# Designing a minibinder against OHCU decarboxylase

How can one small protein satisfy a surface that mixes greasy side chains, charges and exposed loop backbone? Nonpolar groups favor burial, while polar groups need partners to replace the water they lose. This is the problem posed by our site on 2-oxo-4-hydroxy-4-carboxy-5-ureidoimidazoline (OHCU) decarboxylase from Gammaproteobacteria. All structures and outcomes here are model predictions, untested by experiment.

Target: MTLDELNALPENAARDLFLLQCHARFWAHHMAAARPFSSQRDVLDTAESLWRQAEESDVLEAFAGHAEIGDLHALRNKFAAAEQGQVSVASDETLRQLQLKNREYKAKFGFIFIVCATGKPADEMLALLKARLPNARETELRKGAAEQAKITQIRLKKLLDIV

Starting binder, 87 residues: MKTIEELAEELAEALKKGKSVEEIYEIYVEKLSEYYGEKTAKIIAKLLIQLFEDQHIDNIGGVSFDDDGFEQFKEKFLKLLKIFEGQ

Computed backbone of the complex, before any changes:
Amino acid sequence: MTLDELNALPENAARDLFLLQCHARFWAHHMAAARPFSSQRDVLDTAESLWRQAEESDVLEAFAGHAEIGDLHALRNKFAAAEQGQVSVASDETLRQLQLKNREYKAKFGFIFIVCATGKPADEMLALLKARLPNARETELRKGAAEQAKITQIRLKKLLDIV
Amino acid sequence: MKTIEELAEELAEALKKGKSVEEIYEIYVEKLSEYYGEKTAKIIAKLLIQLFEDQHIDNIGGVSFDDDGFEQFKEKFLKLLKIFEGQ
């Protein structure tokens, strides 16, 4: 959508649209209230500035907005799509380990494993997850929040048709 | 005329057909134009495709065409349609 279209949305519509980009009500509310934006860069910079003000409860709320992959079939479909038109067969063992380790991560930290996965193969995702599992909860909150910031920027760029 | 809930389901079901992004966009604009103006329908259609393409950005944000992942995806479609309701 254009910047003018975003700026012209009713306040509640703009807030709800921002909530689809990052599922934190504090962030979405203040993004909508910051309109009219002067440029596409202003949208991206405001989004980053407001996210730096997020408290732990805002970060956890944003994490809860991501879908959870519940089974091996869903994991297989996700990583097949991420191969950018090349068919790469992730081993059934790799996908089973991803499923297991995602469950372990959530059980340990109380929130899901968040990473900006921009086309990463299943083996790389498993390696990242294994590397982060031993971390302290506070470390994982900060890493997850940093990954959420990257995800939000990518989503806003797509929303505004920024190449 | 279908309810907005039925429309969201119909639009999400169209993703199962193995069509290209361009073909899905044309289908979405056609169906959405019955409920929204053509300009708004084009905005919504692009945003729905972006929601589908976003599923590979995070580790957990995958769309599954089994029951659980597909229902979560349909809920996001419905929320997006409601944003533009009355626009």

Each variant is compared with the incumbent, the best design so far. Edited residues always belong to the binder, and in every contact the binder residue is named first and its target partners second.

## Variant 1

Gln50, in helix 3, rests against Lys158 and hydrogen-bonds to its backbone. Nearby His56 grazes Lys78 and the Ala117 loop. Do Gln50→Trp and His56→Ser help or hurt?

Prediction: They hurt. The binder shifts, with Trp50 lying against Gln21, Arg155 and Lys158, and Ser56 making only faint contact. The added bulk may not repay the lost hydrogen bond.

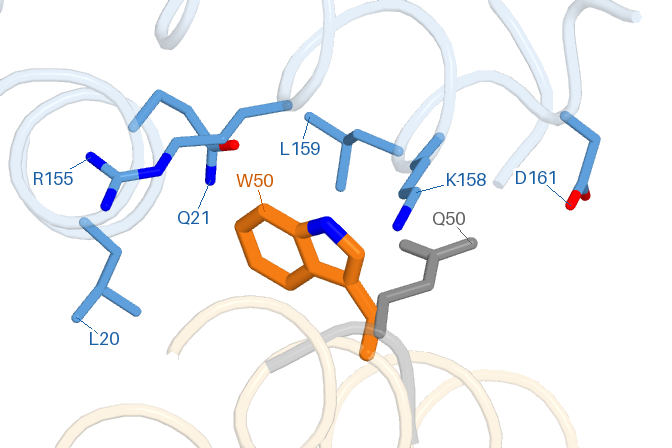
Gln50→Trp near target Gln21, Arg155 and Lys158, with the old side chain gray, the new one orange and target residues blue. In every panel, a dashed line is a polar contact in that particular model; the description keeps to bonds found in a majority of the models.

## Variant 2

In helix 3, Lys46 forms a salt bridge with Asp161, and Glu53 brushes Lys158. Do Lys46→Gln and Glu53→Val weaken binding?

Prediction: Yes, it is weaker. Neither new residue holds a contact, and the binder shifts, also breaking the bridge from Asp54 to Arg155. Removing complementary charges is a likely cause.

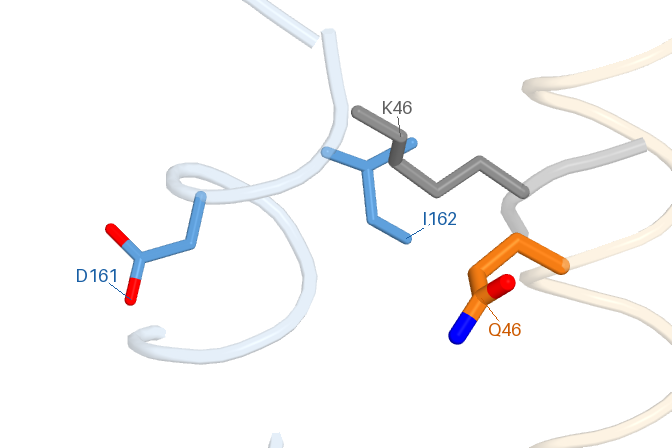
Lys46→Gln near target Asp161 and Ile162.

## Variant 3

In helix 4, Lys76 sits near the like-charged Arg155, and Phe84 grazes Leu9. True or false: with Lys76→Glu and Phe84→Tyr, the binder no longer binds as well as the incumbent.

Prediction: True, it binds far less well. No reliable bound arrangement emerges, so contacts cannot explain why an apparently sensible charge reversal fares badly in this pair.

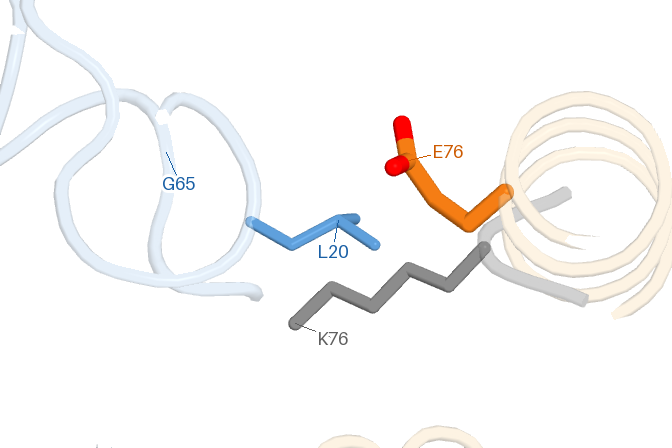
Lys76→Glu near target Leu20 and Gly65.

## Variant 4

His56 skims the Ala117 loop, and Asn59, just past helix 3, lightly touches residues including Lys78, Val115 and Ala117. Do His56→Gln and Asn59→Thr help or hurt?

Prediction: They help, and this becomes the incumbent. Both new residues touch little, but binder Gln50 gains a hydrogen bond to Gln21. Any benefit may be indirect, through better seating of helix 3.

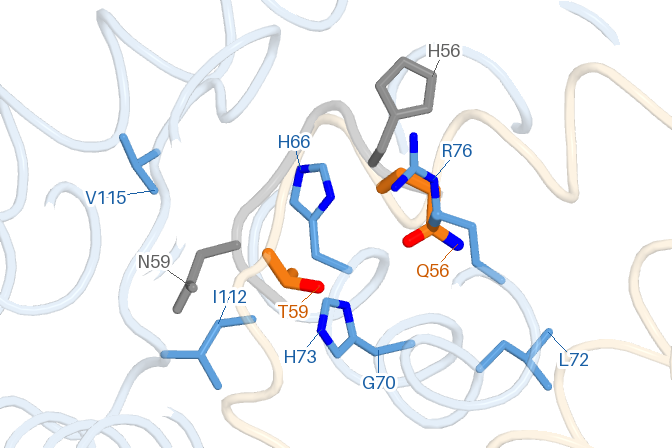
Asn59→Thr and His56→Gln, with target residues including His66, Ile112 and Val115.

## Variant 5

Lys46 pairs with Asp161, while Leu51, also in helix 3, nestles against Leu20. Do Lys46→Ile and Leu51→Phe weaken binding?

Prediction: Yes, greatly, leaving no dependable docking. Isoleucine cannot form the salt bridge and phenylalanine may crowd Leu20, but these effects cannot be separated.

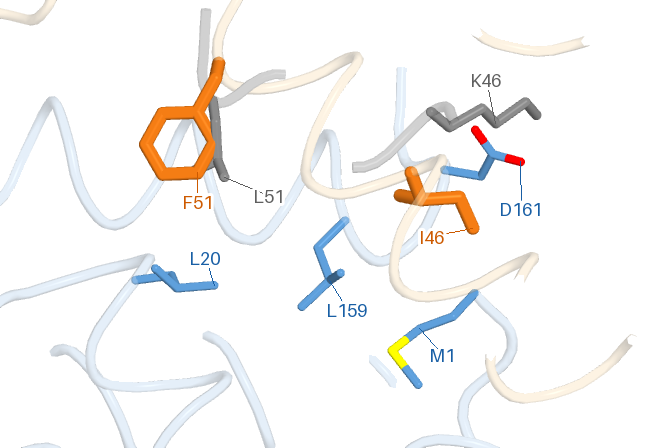
Lys46→Ile and Leu51→Phe near target Leu20, Leu159 and Asp161.

## Variant 6

Neither Gly62, in the loop between helices 3 and 4, nor Phe73, in helix 4, steadily touches the target. True or false: Gly62→Trp and Phe73→Leu leave the binder binding less well.

Prediction: True. Trp62 reaches Ile69, Leu75, Leu98 and Asn102, but binder Ile60 loses Asn102, and Leu73 contacts nothing. The loop may need glycine's flexibility, or the binder's core may miss phenylalanine.

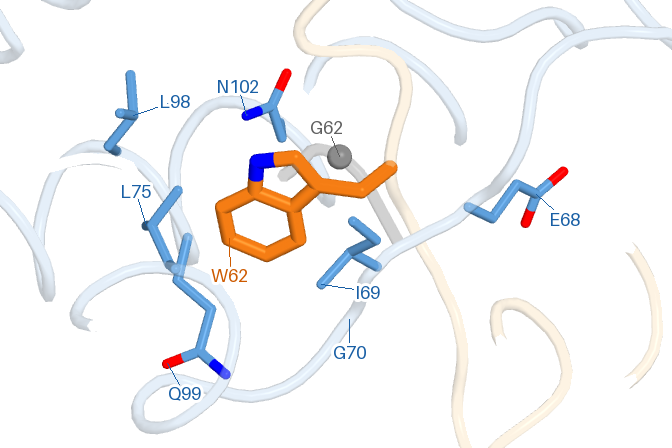
Gly62→Trp near target Ile69, Leu75, Leu98 and Asn102.

## Variant 7

In the incumbent, Lys39 of helix 3 bridges to Glu5, and Lys76 leans on Leu20. Do Lys39→Asn and Lys76→Gly help or hurt?

Prediction: They hurt. Both contacts vanish, as does that of binder Ile57 with Ile154. Lysine offers a greasy stem as well as a charge, and these shorter replacements probably cannot stand in for either.

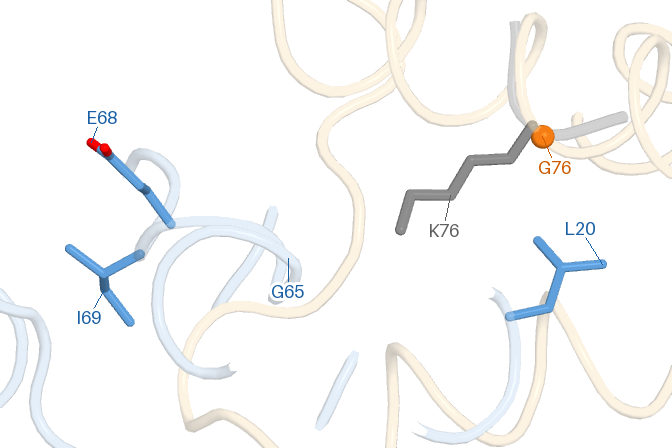
Lys76→Gly near target Leu20 and Gly65.

## Variant 8

Loop residue Ser64 has no lasting partner, while Ile83 in helix 4 sits against Ala13, Asp16 and Leu17. Do Ser64→Leu and Ile83→Val weaken binding?

Prediction: Yes, it is weaker. Val83 keeps the same partners and Leu64 finds none. Binder Val63 even gains contact with Ile69 and Ala74, so the contacts leave this loss unexplained.

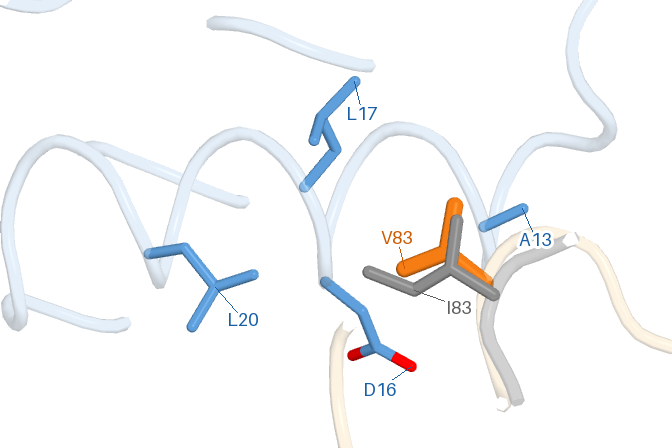
Ile83→Val near target Ala13, Asp16 and Leu17.

## Variant 9

Glu53 lies at the edge of Lys158, and Phe84 now rests on Met1. True or false: with Glu53→Ile and Phe84→Ile, the binder falls behind the incumbent.

Prediction: True, far behind, with no trustworthy placement on the target. Either residue may matter more than its modest contact suggests, perhaps by supporting the binder's fold.

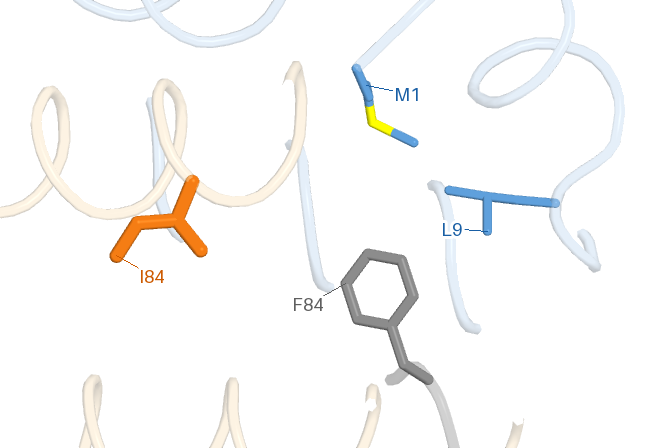
Phe84→Ile near target Met1 and Leu9, with the variant overlaid on the earlier design's pose.

## Variant 10

Loop residues Gly62 and Ser64 make no steady contact with the target. Do Gly62→Lys and Ser64→Thr help or hurt?

Prediction: They hurt. Lys62 only skims Ala81, and Thr64 touches nothing. Farther away, Lys39 loses Glu5, Leu47 loses Leu159 and Gln50 loses Gln21, suggesting that changes in this loop can disturb helix 3.

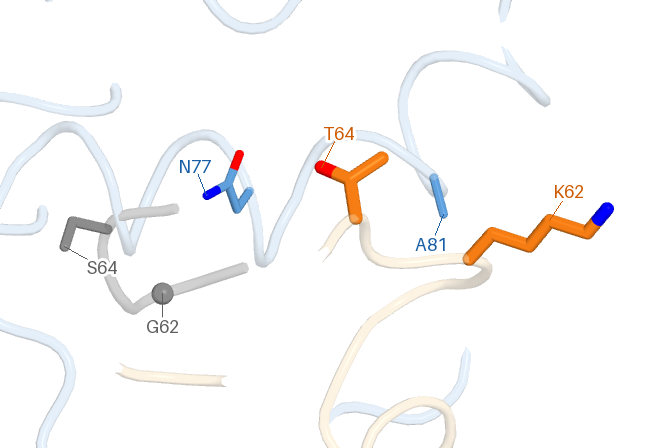
Gly62→Lys and Ser64→Thr near target Asn77 and Ala81, with the old binder overlaid on the new pose.

## Variant 11

Gly18 lies in a loop with no target partner, while Leu47 in helix 3 presses against Leu159. Do Gly18→Ile and Leu47→Asn weaken binding?

Prediction: Yes, by a wide margin. Asn47 touches Leu17 and Leu159 and hydrogen-bonds to Gln21, but the binder shifts, costing Lys39 its salt bridge and Gln50 its bonds to Gln21 and Arg155. An amide probably suits these leucines poorly, and Ile18, still without a partner, may strain its loop.

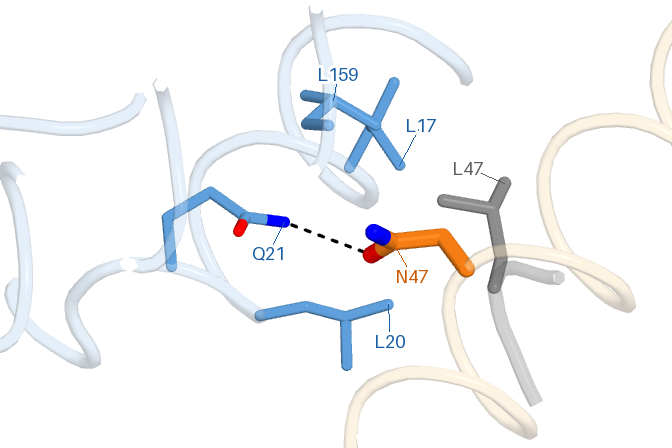
Leu47→Asn near target Leu17, Gln21 and Leu159.

## Variant 12

Ile57, near the end of helix 3, contacts Ile151 and Ile154 and makes a backbone-to-backbone hydrogen bond with Ala117. Lys79 in helix 4 has no steady partner. True or false: Ile57→His and Lys79→Ile leave the binder binding less well.

Prediction: False; it binds better and becomes the incumbent. The binder shifts, His57 pairs its backbone with Thr118, and Ile79 settles on Leu20. The new backbone pairing and nonpolar contact plausibly outweigh the losses, which include the bridge from Lys39 to Glu5 and the bond from Gln50 to Gln21.

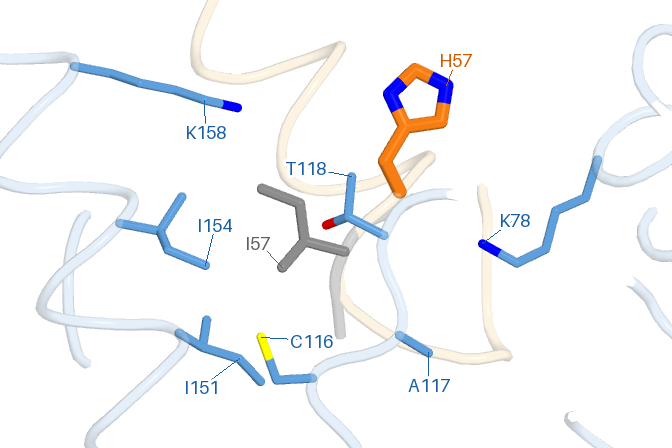
Ile57→His near target Ala117, Thr118, Ile151 and Ile154.

## Variant 13

Asp58, ending helix 3, touches Ile151 and bridges to Arg155. Loop residue Gly61 brushes Ala67, Glu68 and Ile69, and Ile83 sits on Ala13, Asp16 and Leu17. Do Asp58→Leu, Gly61→Asn and Ile83→Val help or hurt?

Prediction: They help, giving a new incumbent. In a shifted pose, Leu58 meets Ile154 and pairs its backbone with Ala117. Asn61 lies against Ile69 and hydrogen-bonds to the backbone of Glu68 and Gly70, while Val83 adds Leu9. Leucine seems suited to its greasy neighbor and asparagine to exposed backbone, though no edit earns sole credit. Ile83→Val also appears in the weaker variant 8.

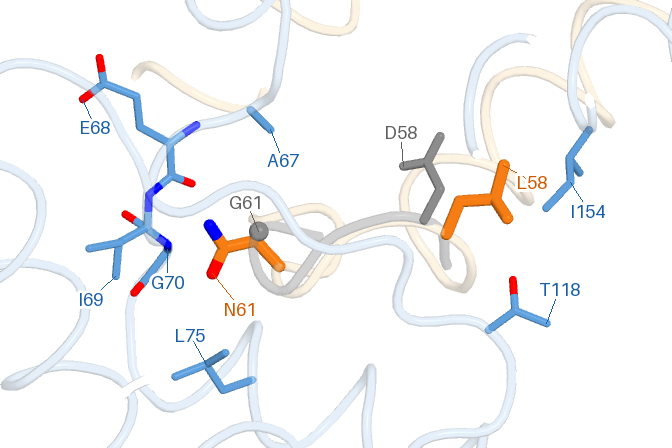
Asp58→Leu and Gly61→Asn near target Glu68, Ile69, Gly70 and Ile154.

## Variant 14

Loop residue Val63 grazes Ala74. Lys76 lies along Leu20 and now hydrogen-bonds to the backbone of Gly65. Do Val63→Ser and Lys76→Asn weaken binding?

Prediction: Yes, it is weaker. Ser63 meets Lys78, and Asn76 keeps Leu20 but loses Gly65. Asparagine is probably too short to serve both partners.

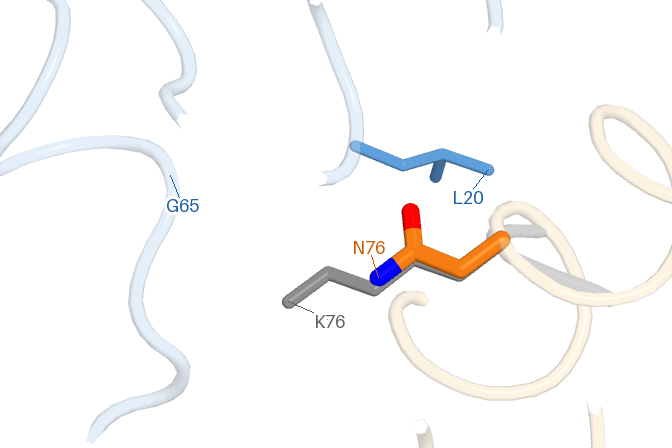
Lys76→Asn near target Leu20 and Gly65.

## Variant 15

In the loop, Thr59 makes a backbone hydrogen bond to Lys78, and Ile60 tucks against Leu98, Phe113 and Met125. Lys76 spans Leu20 and Gly65. True or false: Thr59→Pro, Ile60→Trp and Lys76→Ile leave the binder binding less well.

Prediction: True, much less well. Trp60 adds Leu75 and Asn102, and Pro59 touches Ala117, but the binder shifts and Ile76 hardly reaches Leu20. The hydrogen bonds to Lys78, Gly65 and, from Leu58, Ala117 all disappear. Extra bulk and a stiffer loop may spoil their alignment.

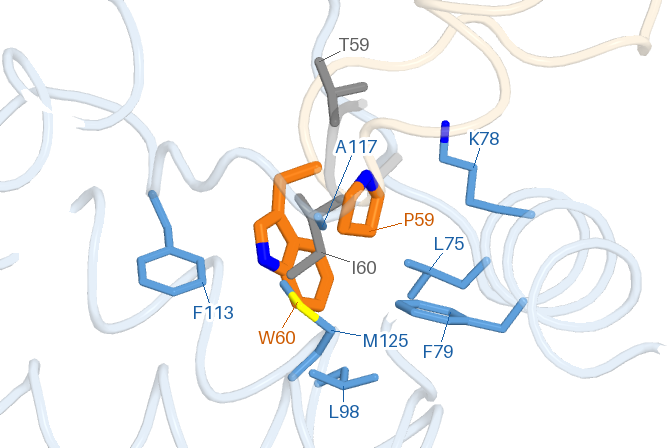
Ile60→Trp and Thr59→Pro near target Lys78, Leu98, Phe113 and Met125.

## Variant 16

Val21 in helix 2 and Asp68 in helix 4 have no steady target contacts. Do Val21→Asp and Asp68→Ala help or hurt?

Prediction: Neither, so the incumbent stays. The new residues also remain clear of the target, which probably explains the similar result.

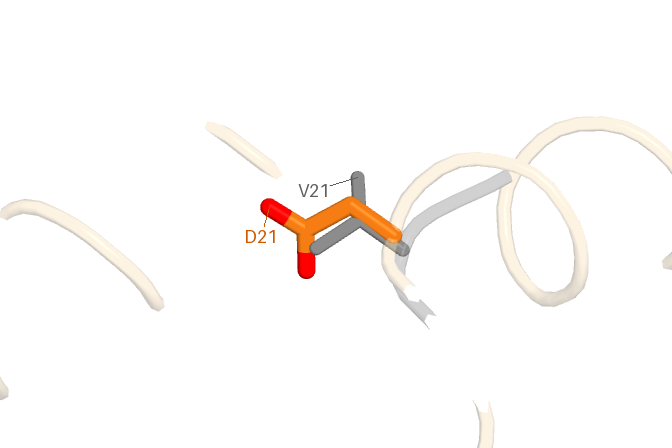
Val21→Asp, with no target residue close enough to draw.

## Variant 17

Asp54 in helix 3 forms salt bridges with Arg155 and Lys158. Val83 fits against Leu9, Ala13, Asp16 and Leu17. Do Asp54→Trp and Val83→Trp weaken binding?

Prediction: Yes, severely, and no convincing complex forms. Tryptophan cannot replace the negative charge at position 54 and is probably too large at position 83.

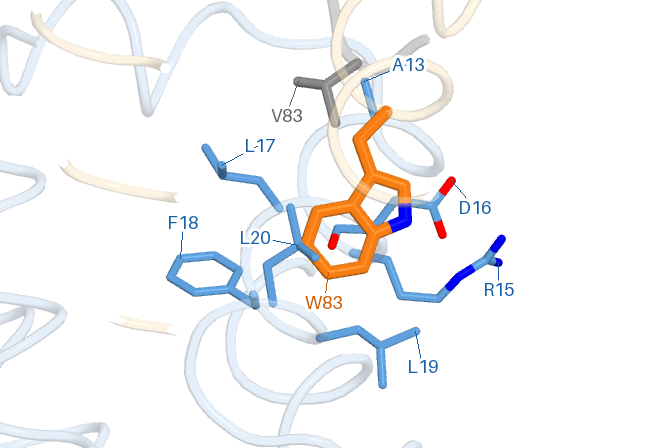
Val83→Trp near target Ala13, Asp16 and Leu17, with the variant overlaid on the earlier design's pose.

## Variant 18

Lys46 bridges to Asp161, Ile60 contacts Leu98, Phe113 and Met125, and Val83 rests on the helix bearing Ala13. True or false: with Lys46→Phe, Ile60→Val and Val83→Tyr, the binder no longer matches the incumbent.

Prediction: True, it binds far less well and docks differently. Phe46 lies against Arg155, Lys158, Leu159 and Ile162, but Val60 merely brushes Gly70 and Tyr83 keeps only Ala13. Disturbing several anchors together probably unseats the binder.

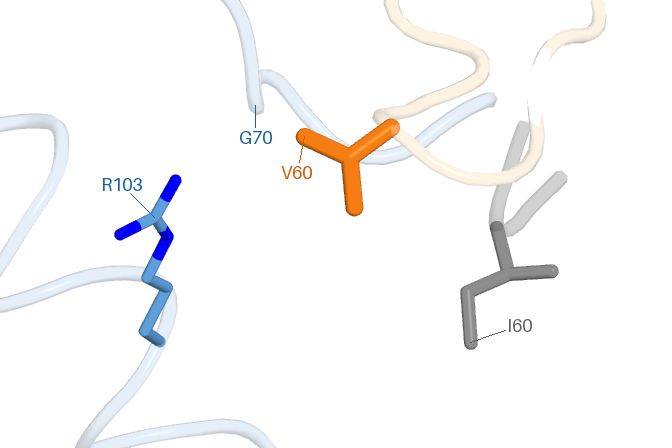
Ile60→Val near target Gly70 and Arg103, with the old binder overlaid on the new pose.

## The overall best design

Variant 13 is the overall best, with a confidently modelled interface and far better predicted binding than the start. It carries His56→Gln, Ile57→His, Asp58→Leu, Asn59→Thr, Gly61→Asn, Lys79→Ile and Ile83→Val.

Final binder: MKTIEELAEELAEALKKGKSVEEIYEIYVEKLSEYYGEKTAKIIAKLLIQLFEDQQHLTINGVSFDDDGFEQFKEKFLILLKVFEGQ

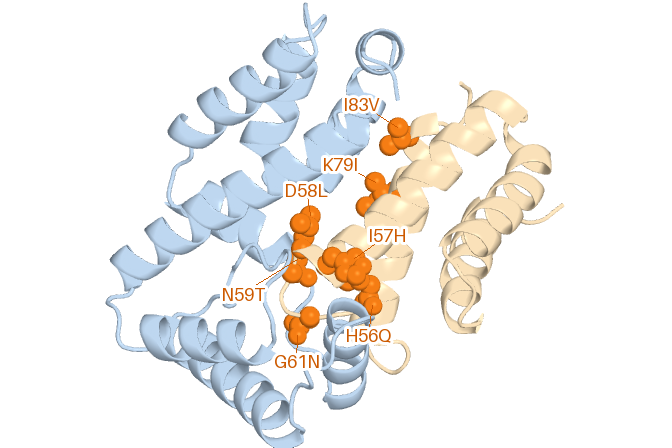
The final complex, with the target pale blue, the binder pale orange and side chains that differ from the start shown as orange spheres.

## What this target wants

Because edits come in groups, each preference is an inference. Along binder helix 3, the predictions favor matched chemistry: positive Lys46 for Asp161, nonpolar Leu47 for Leu159, polar Gln50 for the Lys158 backbone, and negative Asp54 for Arg155 and Lys158.

Binder positions 56 to 59 hold Lys78, Ala117 and Thr118 through backbone hydrogen bonds, with Leu58 also covering Ile154. In the loop, the predictions favor a medium-sized nonpolar Ile60 for Leu98, Phe113 and Met125, an amide at Asn61 for exposed target backbone, and glycine at position 62.

On binder helix 4, they favor long Lys76 to span Leu20 and Gly65, nonpolar Ile79 and Leu80 against Leu20, compact valine or isoleucine at position 83, and Phe84 against Met1.

They argue against removing the charges at binder positions 46 and 54, shortening Lys76, making position 47 polar, or placing bulky aromatics at positions 50, 60, 62 and 83. Added contact tends to disappoint when it comes at the expense of existing hydrogen bonds and salt bridges.